# Substitutions in an antibody Fv against a bacterial carrier domain-containing protein

Target, a bacterial carrier domain-containing protein or one domain of it: MLTHDEVVTRLCELLTPFKKEGVILESNTQLVADLGLDSMQVMELLSTIEDEFDISVPLNIVPEVRTVHDLADRISKLVVPAS

Starting antibody Fv: VH: EVQLVESGGGLVQPGGSLRLSCAASGFTLRLGETNWVRQAPGKGLEWVGEIKKKGSSDTTHYAESVKGRFTISRDDSKNSLYLQMNSLKTEDTAVYYCAREVWPLDSSTGVWDSKFPWGQGTTVTVSS VL: DIVMTQTPLSLSVTPGQPASISCKSSQSVVNPFGVAYLNWVLQKPGQSPQRLIYEVSNRDSGVPDRFSGSGSGTDFTLKISRVEAEDVGVYYCMQTLEGYTFGQGTKLEIK

The predicted pose of the binder on its target:
Amino acid sequence: MLTHDEVVTRLCELLTPFKKEGVILESNTQLVADLGLDSMQVMELLSTIEDEFDISVPLNIVPEVRTVHDLADRISKLVVPAS
Amino acid sequence: EVQLVESGGGLVQPGGSLRLSCAASGFTLRLGETNWVRQAPGKGLEWVGEIKKKGSSDTTHYAESVKGRFTISRDDSKNSLYLQMNSLKTEDTAVYYCAREVWPLDSSTGVWDSKFPWGQGTTVTVSS
Amino acid sequence: DIVMTQTPLSLSVTPGQPASISCKSSQSVVNPFGVAYLNWVLQKPGQSPQRLIYEVSNRDSGVPDRFSGSGSGTDFTLKISRVEAEDVGVYYCMQTLEGYTFGQGTKLEIK
Repeated sequence: MLTHDEVVTRLCELLTPFKKEGVILESNTQLVADLGLDSMQVMELLSTIEDEFDISVPLNIVPEVRTVHDLADRISKLVVPAS
Repeated sequence: EVQLVESGGGLVQPGGSLRLSCAASGFTLRLGETNWVRQAPGKGLEWVGEIKKKGSSDTTHYAESVKGRFTISRDDSKNSLYLQMNSLKTEDTAVYYCAREVWPLDSSTGVWDSKFPWGQGTTVTVSS
Repeated sequence: DIVMTQTPLSLSVTPGQPASISCKSSQSVVNPFGVAYLNWVLQKPGQSPQRLIYEVSNRDSGVPDRFSGSGSGTDFTLKISRVEAEDVGVYYCMQTLEGYTFGQGTKLEIK
């Protein structure tokens, strides 16, 4: 069972290719404002997350996800069994 | 601009086969789920099936009325969806649409806005 | 399968008067984040369907504010506060949680 912090760590690893010089990847990093991701890059990130965590990510999360923390929160709920 | 365009419809005899295509532009079909929906003459909308990503692979699901006869596939290099229809019946006569939800980001406003493109439809007529 | 039951199947409305369409799902259409995947779709004569409302109450871009959606649980409603001539067509409720399933459609006509 992955903790929220473990999910954040793995997301930061997946975000390394988008890291700009001088930007620190951490929980409060903003996907669009800090990393400058466009629509296609966010969708590719979601595809990579689906592969990494073996899940299906509902696309309607995108308006609710601004930071790595927001994204990790959504992913954590998708990997937790509903039992 | 997000867009879906269907093609490949035509006249075919019962028992025949036909392959429909759906080309997407402005977004990638690999992400999320994409659906075939049909409408028989004078009737309502009927779901045919879907393809969606699960982990690193795809899953497909079909309406009971077409299961075993229809197959959905996706070619990511062409950003296109296909519906292979085999063992066609007169009941399969319909306009066929591809449709899905997309979530474009407006780069000028930073706002995600839901869109739901439908193609113009392609007509399949199954009759002897 | 999730069955969508729509009432009425036909409406004849005087221009400027309100209209209301009901939709009931046979089971929950809610995703793991509490979002209900209930949509309203309009098909005008001779056209492809177009979505009007998603997630119960959100209007698509360009949809007039006289259209509103509401609902909870398995019961959903589309309202048109003042029907106009351009509103004629067939309205479908559509769930998108598990495949797509549609109500039977409600034909809206101007009398």

Residues are numbered sequentially along each chain, not by an antibody scheme. All structures and outcomes here came from computational predictions of the interface, not from measurements.

The site was largely helical. In the starting model, heavy-chain W103 and W112 of CDR-H3 covered a hydrophobic patch including target V42, M43, L59, V62 and P63, with heavy-chain L31 alongside. Heavy-chain K53 met an acidic stretch at target E50 and D51. Light-chain F33 lay against target P58, I61, R74, K77 and L78, while light-chain Y37 and E55 hydrogen-bonded to target N60.

Each design was compared with its parent sequence, the best one found up to that point.

## Design 1: light-chain N31D+Y37L

After light-chain N31D+Y37L, the interface was predicted to be more stable, and this design became the parent sequence.

Both positions lie in CDR-L1. Tyrosine had packed against target N60 and hydrogen-bonded to it, whereas leucine only brushed it. Asparagine had grazed target P58 and N60, and aspartate grazed N60 alone. Elsewhere, heavy-chain K54 gained packing against target I55. These contacts do not readily explain the improvement, and neither substitution can be credited separately.

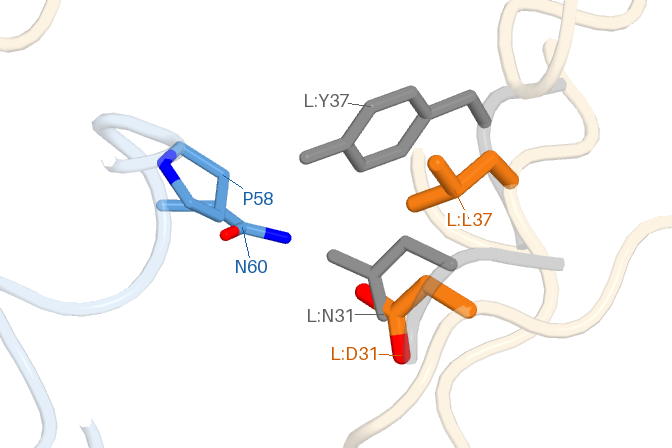
Light-chain N31D+Y37L near target P58 and N60, with old side chains in gray, new ones in orange and target residues in blue. Each close-up shows one of several predicted models, with close polar atoms joined by dashes; the text counts only contacts that most of the models share.

## Design 2: heavy-chain K53R

With heavy-chain K53R, the complex was expected to be about as stable as before, so the parent sequence stayed.

This CDR-H2 lysine had formed salt bridges with target E50 and D51 and a hydrogen bond to the backbone of target S47. Arginine, also positive but bulkier at its tip, kept only the bridge to target D51 and an existing backbone hydrogen bond to target S56. The lysine's exact network appeared dispensable.

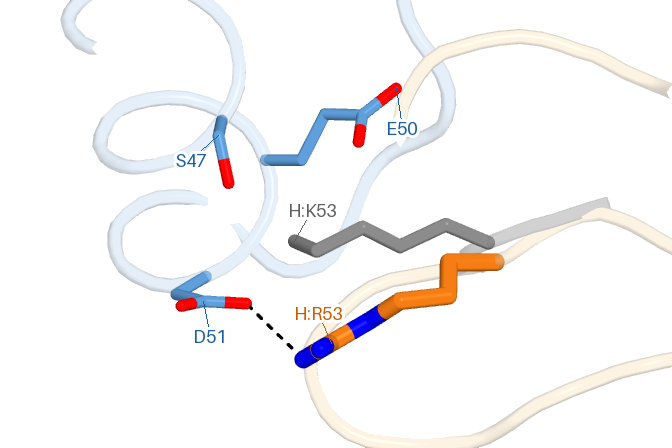
Heavy-chain K53R with target S47, E50 and D51.

## Design 3: heavy-chain K53Q

The modelled interaction between the target and the heavy-chain K53Q variant was essentially unaffected, and the substitution was not kept.

Neutral glutamine gave up the salt bridges and only skimmed target S47 and E50. Its neighbours adjusted: heavy-chain K54 paired with target D54, and heavy-chain G55 switched its backbone hydrogen bond from target I55 to E50, although heavy-chain R30 lost its bond to target S47. The loop may have had alternative ways of engaging this acidic surface.

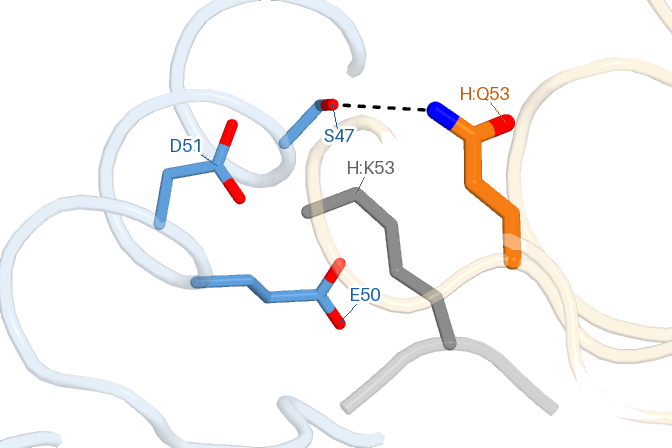
Heavy-chain K53Q with target S47, E50 and D51.

## Design 4: heavy-chain L31D+G32N+G55D

Under heavy-chain L31D+G32N+G55D, interaction with the target was predicted to be strongly disfavoured, and the design was dropped.

The variant could not be placed reliably, so only the old contacts offer clues. Heavy-chain L31 in CDR-H1 had packed against target M43, L46 and S47, heavy-chain G32 had grazed target L59, and heavy-chain G55 had bonded backbone to backbone with target I55. Putting charge against a hydrophobic surface, adding acids near an acidic stretch and replacing flexible glycines could each have contributed.

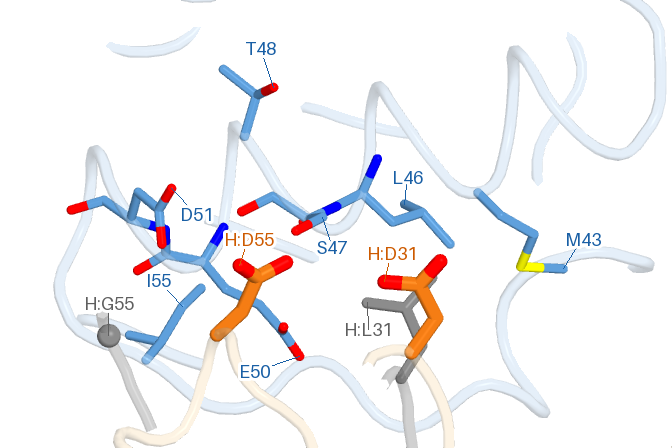
Heavy-chain L31D+G55D laid onto the parent's pose, with target M43, L46, S47, E50, D51 and I55.

## Design 5: heavy-chain L31H+S56R+W112S

Relative to the parent sequence, heavy-chain L31H+S56R+W112S weakened the predicted association and was discarded.

Tryptophan had spanned target S39, V42, M43, V62 and P63, but serine made no lasting contact, and heavy-chain W103 also lost target V62 and P63. Of leucine's partners, histidine retained only target M43. Arginine packed against target D51 and paired with target E52, and heavy-chain L105 reached target M43 and V62. Lost hydrophobic coverage probably outweighed these gains, though the substitutions were not separated.

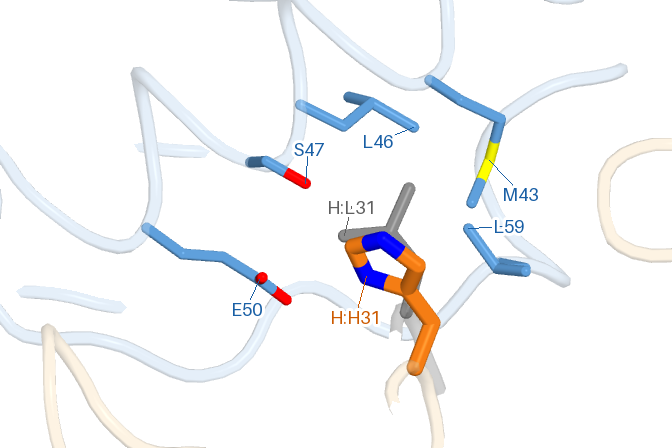
Heavy-chain L31H with target M43, L46, S47, E50 and L59.

## Design 6: heavy-chain R30K+S56K+P104Q

The computed interface after heavy-chain R30K+S56K+P104Q was more stable, and all three substitutions entered the parent sequence.

In CDR-H2, heavy-chain K56 packed against target D51, which serine had scarcely reached. In CDR-H3, heavy-chain Q104 brushed target S39, where proline had made no regular contact. In CDR-H1, heavy-chain K30 lost arginine's hydrogen bond to target S47. Extra positive charge beside the acidic stretch may have helped, as might removing a rigid proline, but the cause remained unresolved.

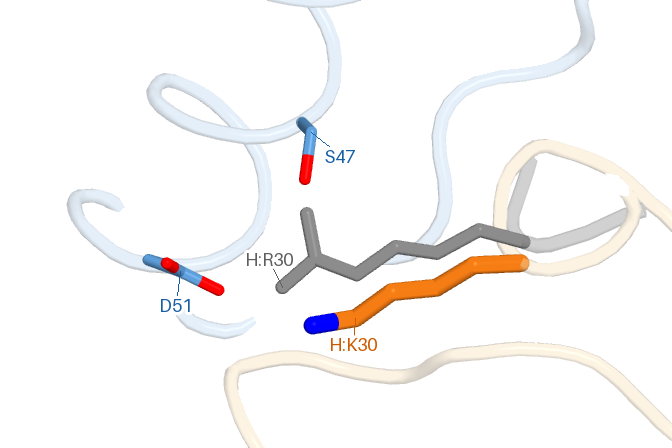
Heavy-chain R30K with target S47 and D51.

## Design 7: heavy-chain K54L

Once the binder acquired heavy-chain K54L, the modelled complex was about as stable as before, and the parent sequence was retained.

Leucine preserved this CDR-H2 position's packing against target I55 but could not form lysine's salt bridge with target D54. Meanwhile, heavy-chain L31 gained contact with target L46, E50 and L59. Either the bridge contributed little, as is common near solvent, or the added packing offset its loss.

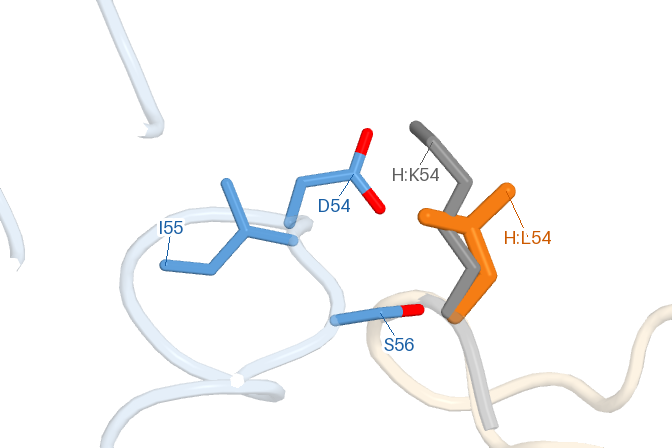
Heavy-chain K54L with target D54, I55 and S56.

## Design 8: heavy-chain G55W+K56R+W112F

The predicted interaction between the target and the heavy-chain G55W+K56R+W112F variant suffered, so it was set aside.

Phenylalanine kept most of the old tryptophan's partners but fell short of target P63. In CDR-H2, the new tryptophan packed against target D54 without glycine's backbone bond to target I55, and arginine only grazed target D51. Heavy-chain K53 also lost its bonds to target S47 and E50. A disturbed loop, a smaller aromatic ring or both could explain the decline, which new light-chain contacts did not prevent.

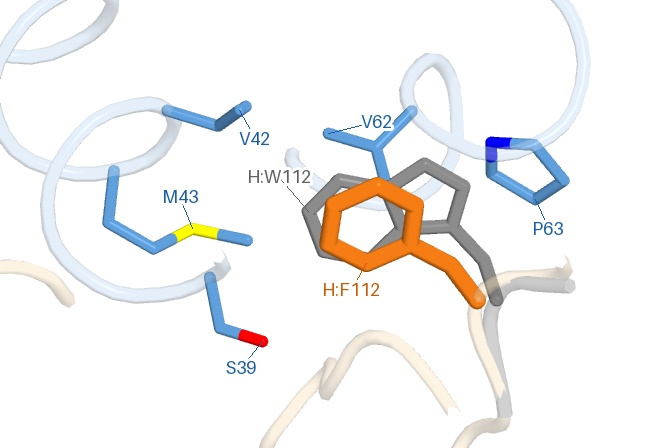
Heavy-chain W112F with target S39, V42, M43, V62 and P63.

## Design 9: light-chain F33P+E55N

Under light-chain F33P+E55N, binding was computed to be disfavoured, and neither substitution was carried forward.

The CDR-L1 phenylalanine had rested against target I61, R74, K77 and L78, and the CDR-L2 glutamate had hydrogen-bonded to target N60. Neither replacement held a persistent contact. An aromatic ring suits both aliphatic residues and the long carbon stems of arginine and lysine. Proline probably could not cover that surface, while asparagine may have been too short to keep the hydrogen bond.

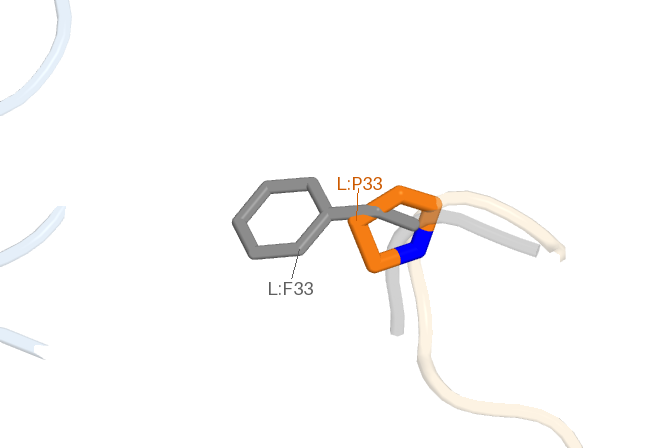
Light-chain F33P, with the old binder laid onto the new pose and no target residue near enough to draw.

## Design 10: heavy-chain L31V

Relative to the parent sequence, heavy-chain L31V strengthened the predicted association and was carried forward.

In this parent, leucine had contacted target M43 and S47. Valine kept both and added target L46 and L59. Nearby, heavy-chain T28 gained packing against target M40, and heavy-chain K30 paired with target E44 and packed against target S47, though heavy-chain L105 lost target D38. This gain belonged to a single substitution. The compact, branched valine may have let CDR-H1 settle closer to the helix while remaining hydrophobic.

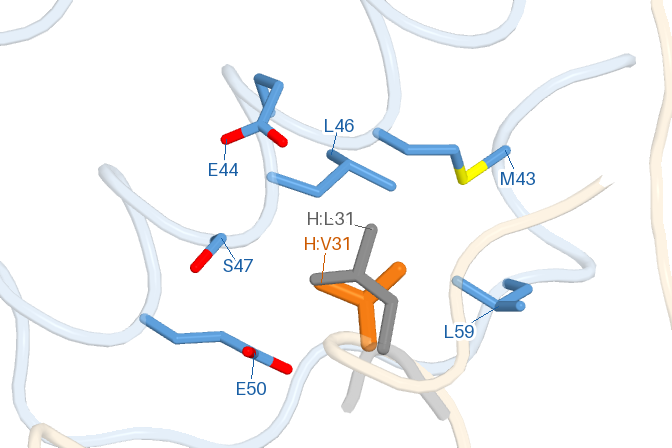
Heavy-chain L31V with target M43, E44, L46, S47, E50 and L59.

## Design 11: light-chain F33W

After light-chain F33W, the modelled interface was about as stable as before, so phenylalanine stayed.

Tryptophan retained target I61, R74, K77 and L78 and added target P58, while light-chain D31 gained a hydrogen bond to target N60. The larger ring fitted without evident benefit, suggesting that phenylalanine already covered the useful surface.

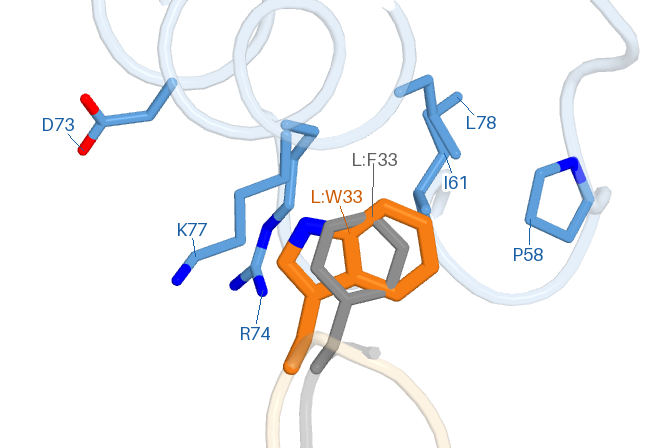
Light-chain F33W with target P58, I61, R74, K77 and L78.

## Design 12: heavy-chain K53S + light-chain L37Q

With heavy-chain K53S + light-chain L37Q, the complex was expected to be less stable, and the parent sequence stood.

Serine hydrogen-bonded to target E50 and S56 but lost lysine's salt bridges. Heavy-chain T28, K52 and K54 also lost contacts. Glutamine, like leucine before it, only skimmed target N60. Because heavy-chain K53Q had been tolerated in an earlier parent, charge loss alone is an unconvincing explanation. Serine's shortness or the more polar light-chain residue may have mattered.

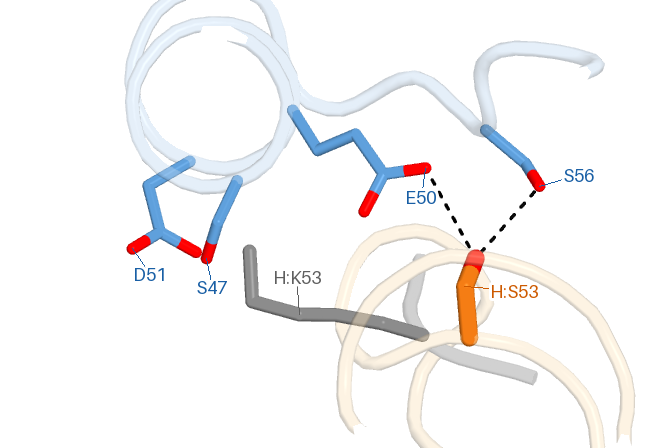
Heavy-chain K53S with target S47, E50, D51 and S56.

## Design 13: heavy-chain K52Q

The computed interaction between the target and the heavy-chain K52Q variant was largely unaffected, and lysine was retained.

Both side chains packed against target S56, so this CDR-H2 contact apparently needed no charge. Heavy-chain K54 lost its salt bridge and hydrogen bond to target D54, again suggesting that this pairing contributed little.

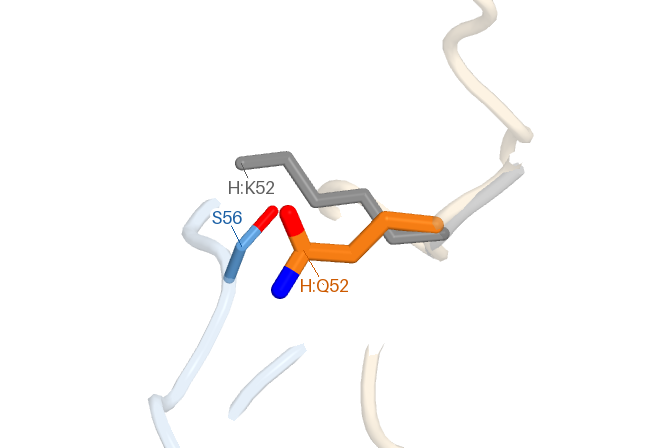
Heavy-chain K52Q with target S56.

## Design 14: heavy-chain K30L+K52R+K56S

Under heavy-chain K30L+K52R+K56S, predicted binding was about the same, leaving the parent sequence in place.

Leucine kept the packing against target S47 but lost the salt bridge with target E44. Arginine only brushed target S56, and serine replaced packing against target D51 with a hydrogen bond. Unless opposing effects cancelled, these lysines were not essential, which cautions against crediting the gain in design 6 to charge alone.

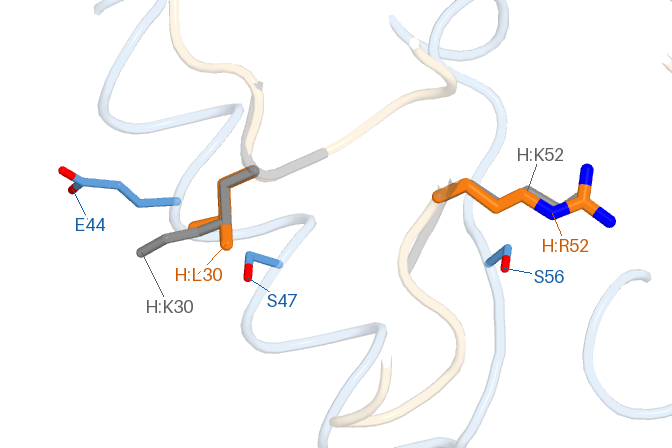
Heavy-chain K30L+K52R with target E44, S47 and S56.

## Design 15: heavy-chain Q104K + light-chain P32I

Relative to the parent sequence, heavy-chain Q104K + light-chain P32I did not appreciably alter the predicted association and was not adopted.

Lysine grazed target S39, just as glutamine had. In CDR-L1, isoleucine packed against target K77 and L78, where proline had only brushed the former, and heavy-chain L105 regained target D38. The contacts do not explain why this extra packing brought no advantage.

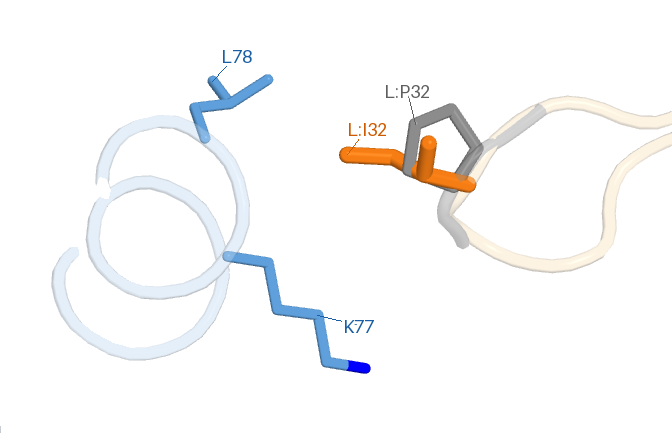
Light-chain P32I with target K77 and L78.

## The resulting sequence

Design 10 was the best overall, combining light-chain N31D+Y37L with heavy-chain R30K+L31V+S56K+P104Q. It was predicted to be far better than the start, and its interface was modelled with confidence.

Final sequence: VH: EVQLVESGGGLVQPGGSLRLSCAASGFTLKVGETNWVRQAPGKGLEWVGEIKKKGKSDTTHYAESVKGRFTISRDDSKNSLYLQMNSLKTEDTAVYYCAREVWQLDSSTGVWDSKFPWGQGTTVTVSS VL: DIVMTQTPLSLSVTPGQPASISCKSSQSVVDPFGVALLNWVLQKPGQSPQRLIYEVSNRDSGVPDRFSGSGSGTDFTLKISRVEAEDVGVYYCMQTLEGYTFGQGTKLEIK

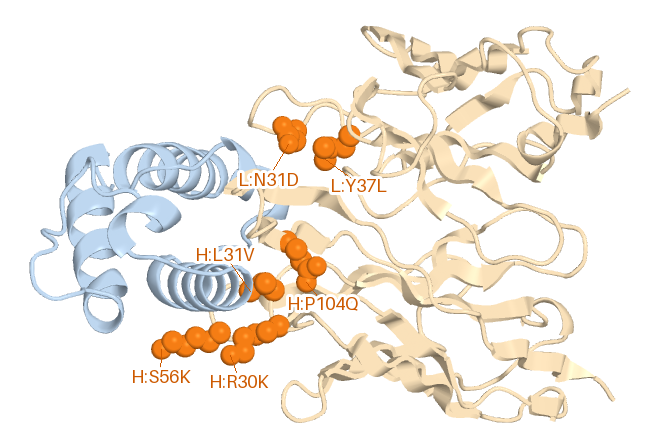
The whole final complex, with the target in pale blue, the binder in pale orange and side chains that differ from the start as orange spheres.

## What this target wants from a binder

The predictions favoured large aromatics over the patch around target V42, M43, L59, V62 and P63, supplied by heavy-chain W103 and W112. The former was never varied, and the latter only alongside other substitutions. The clearest preference was for a compact hydrophobic residue at heavy-chain 31, where valine outperformed leucine. At light-chain 33, either phenylalanine or tryptophan suited target I61, R74, K77 and L78, while light-chain E55 supplied a hydrogen bond to target N60. Light-chain D31 and L37 were favoured as a pair, and heavy-chain K30, K56 and Q104 as a group.

Facing target E50, D51 and D54, the best model had a lysine-rich CDR-H2, with heavy-chain G55 bonded to the backbone of target I55. Individual charges there were often replaceable.

The predictions disfavoured combinations that made heavy-chain 31 polar, shrank heavy-chain W112, replaced heavy-chain G55 with an acidic or bulky residue, or removed light-chain F33 and E55 together. They also argued against pairing heavy-chain K53S with light-chain L37Q.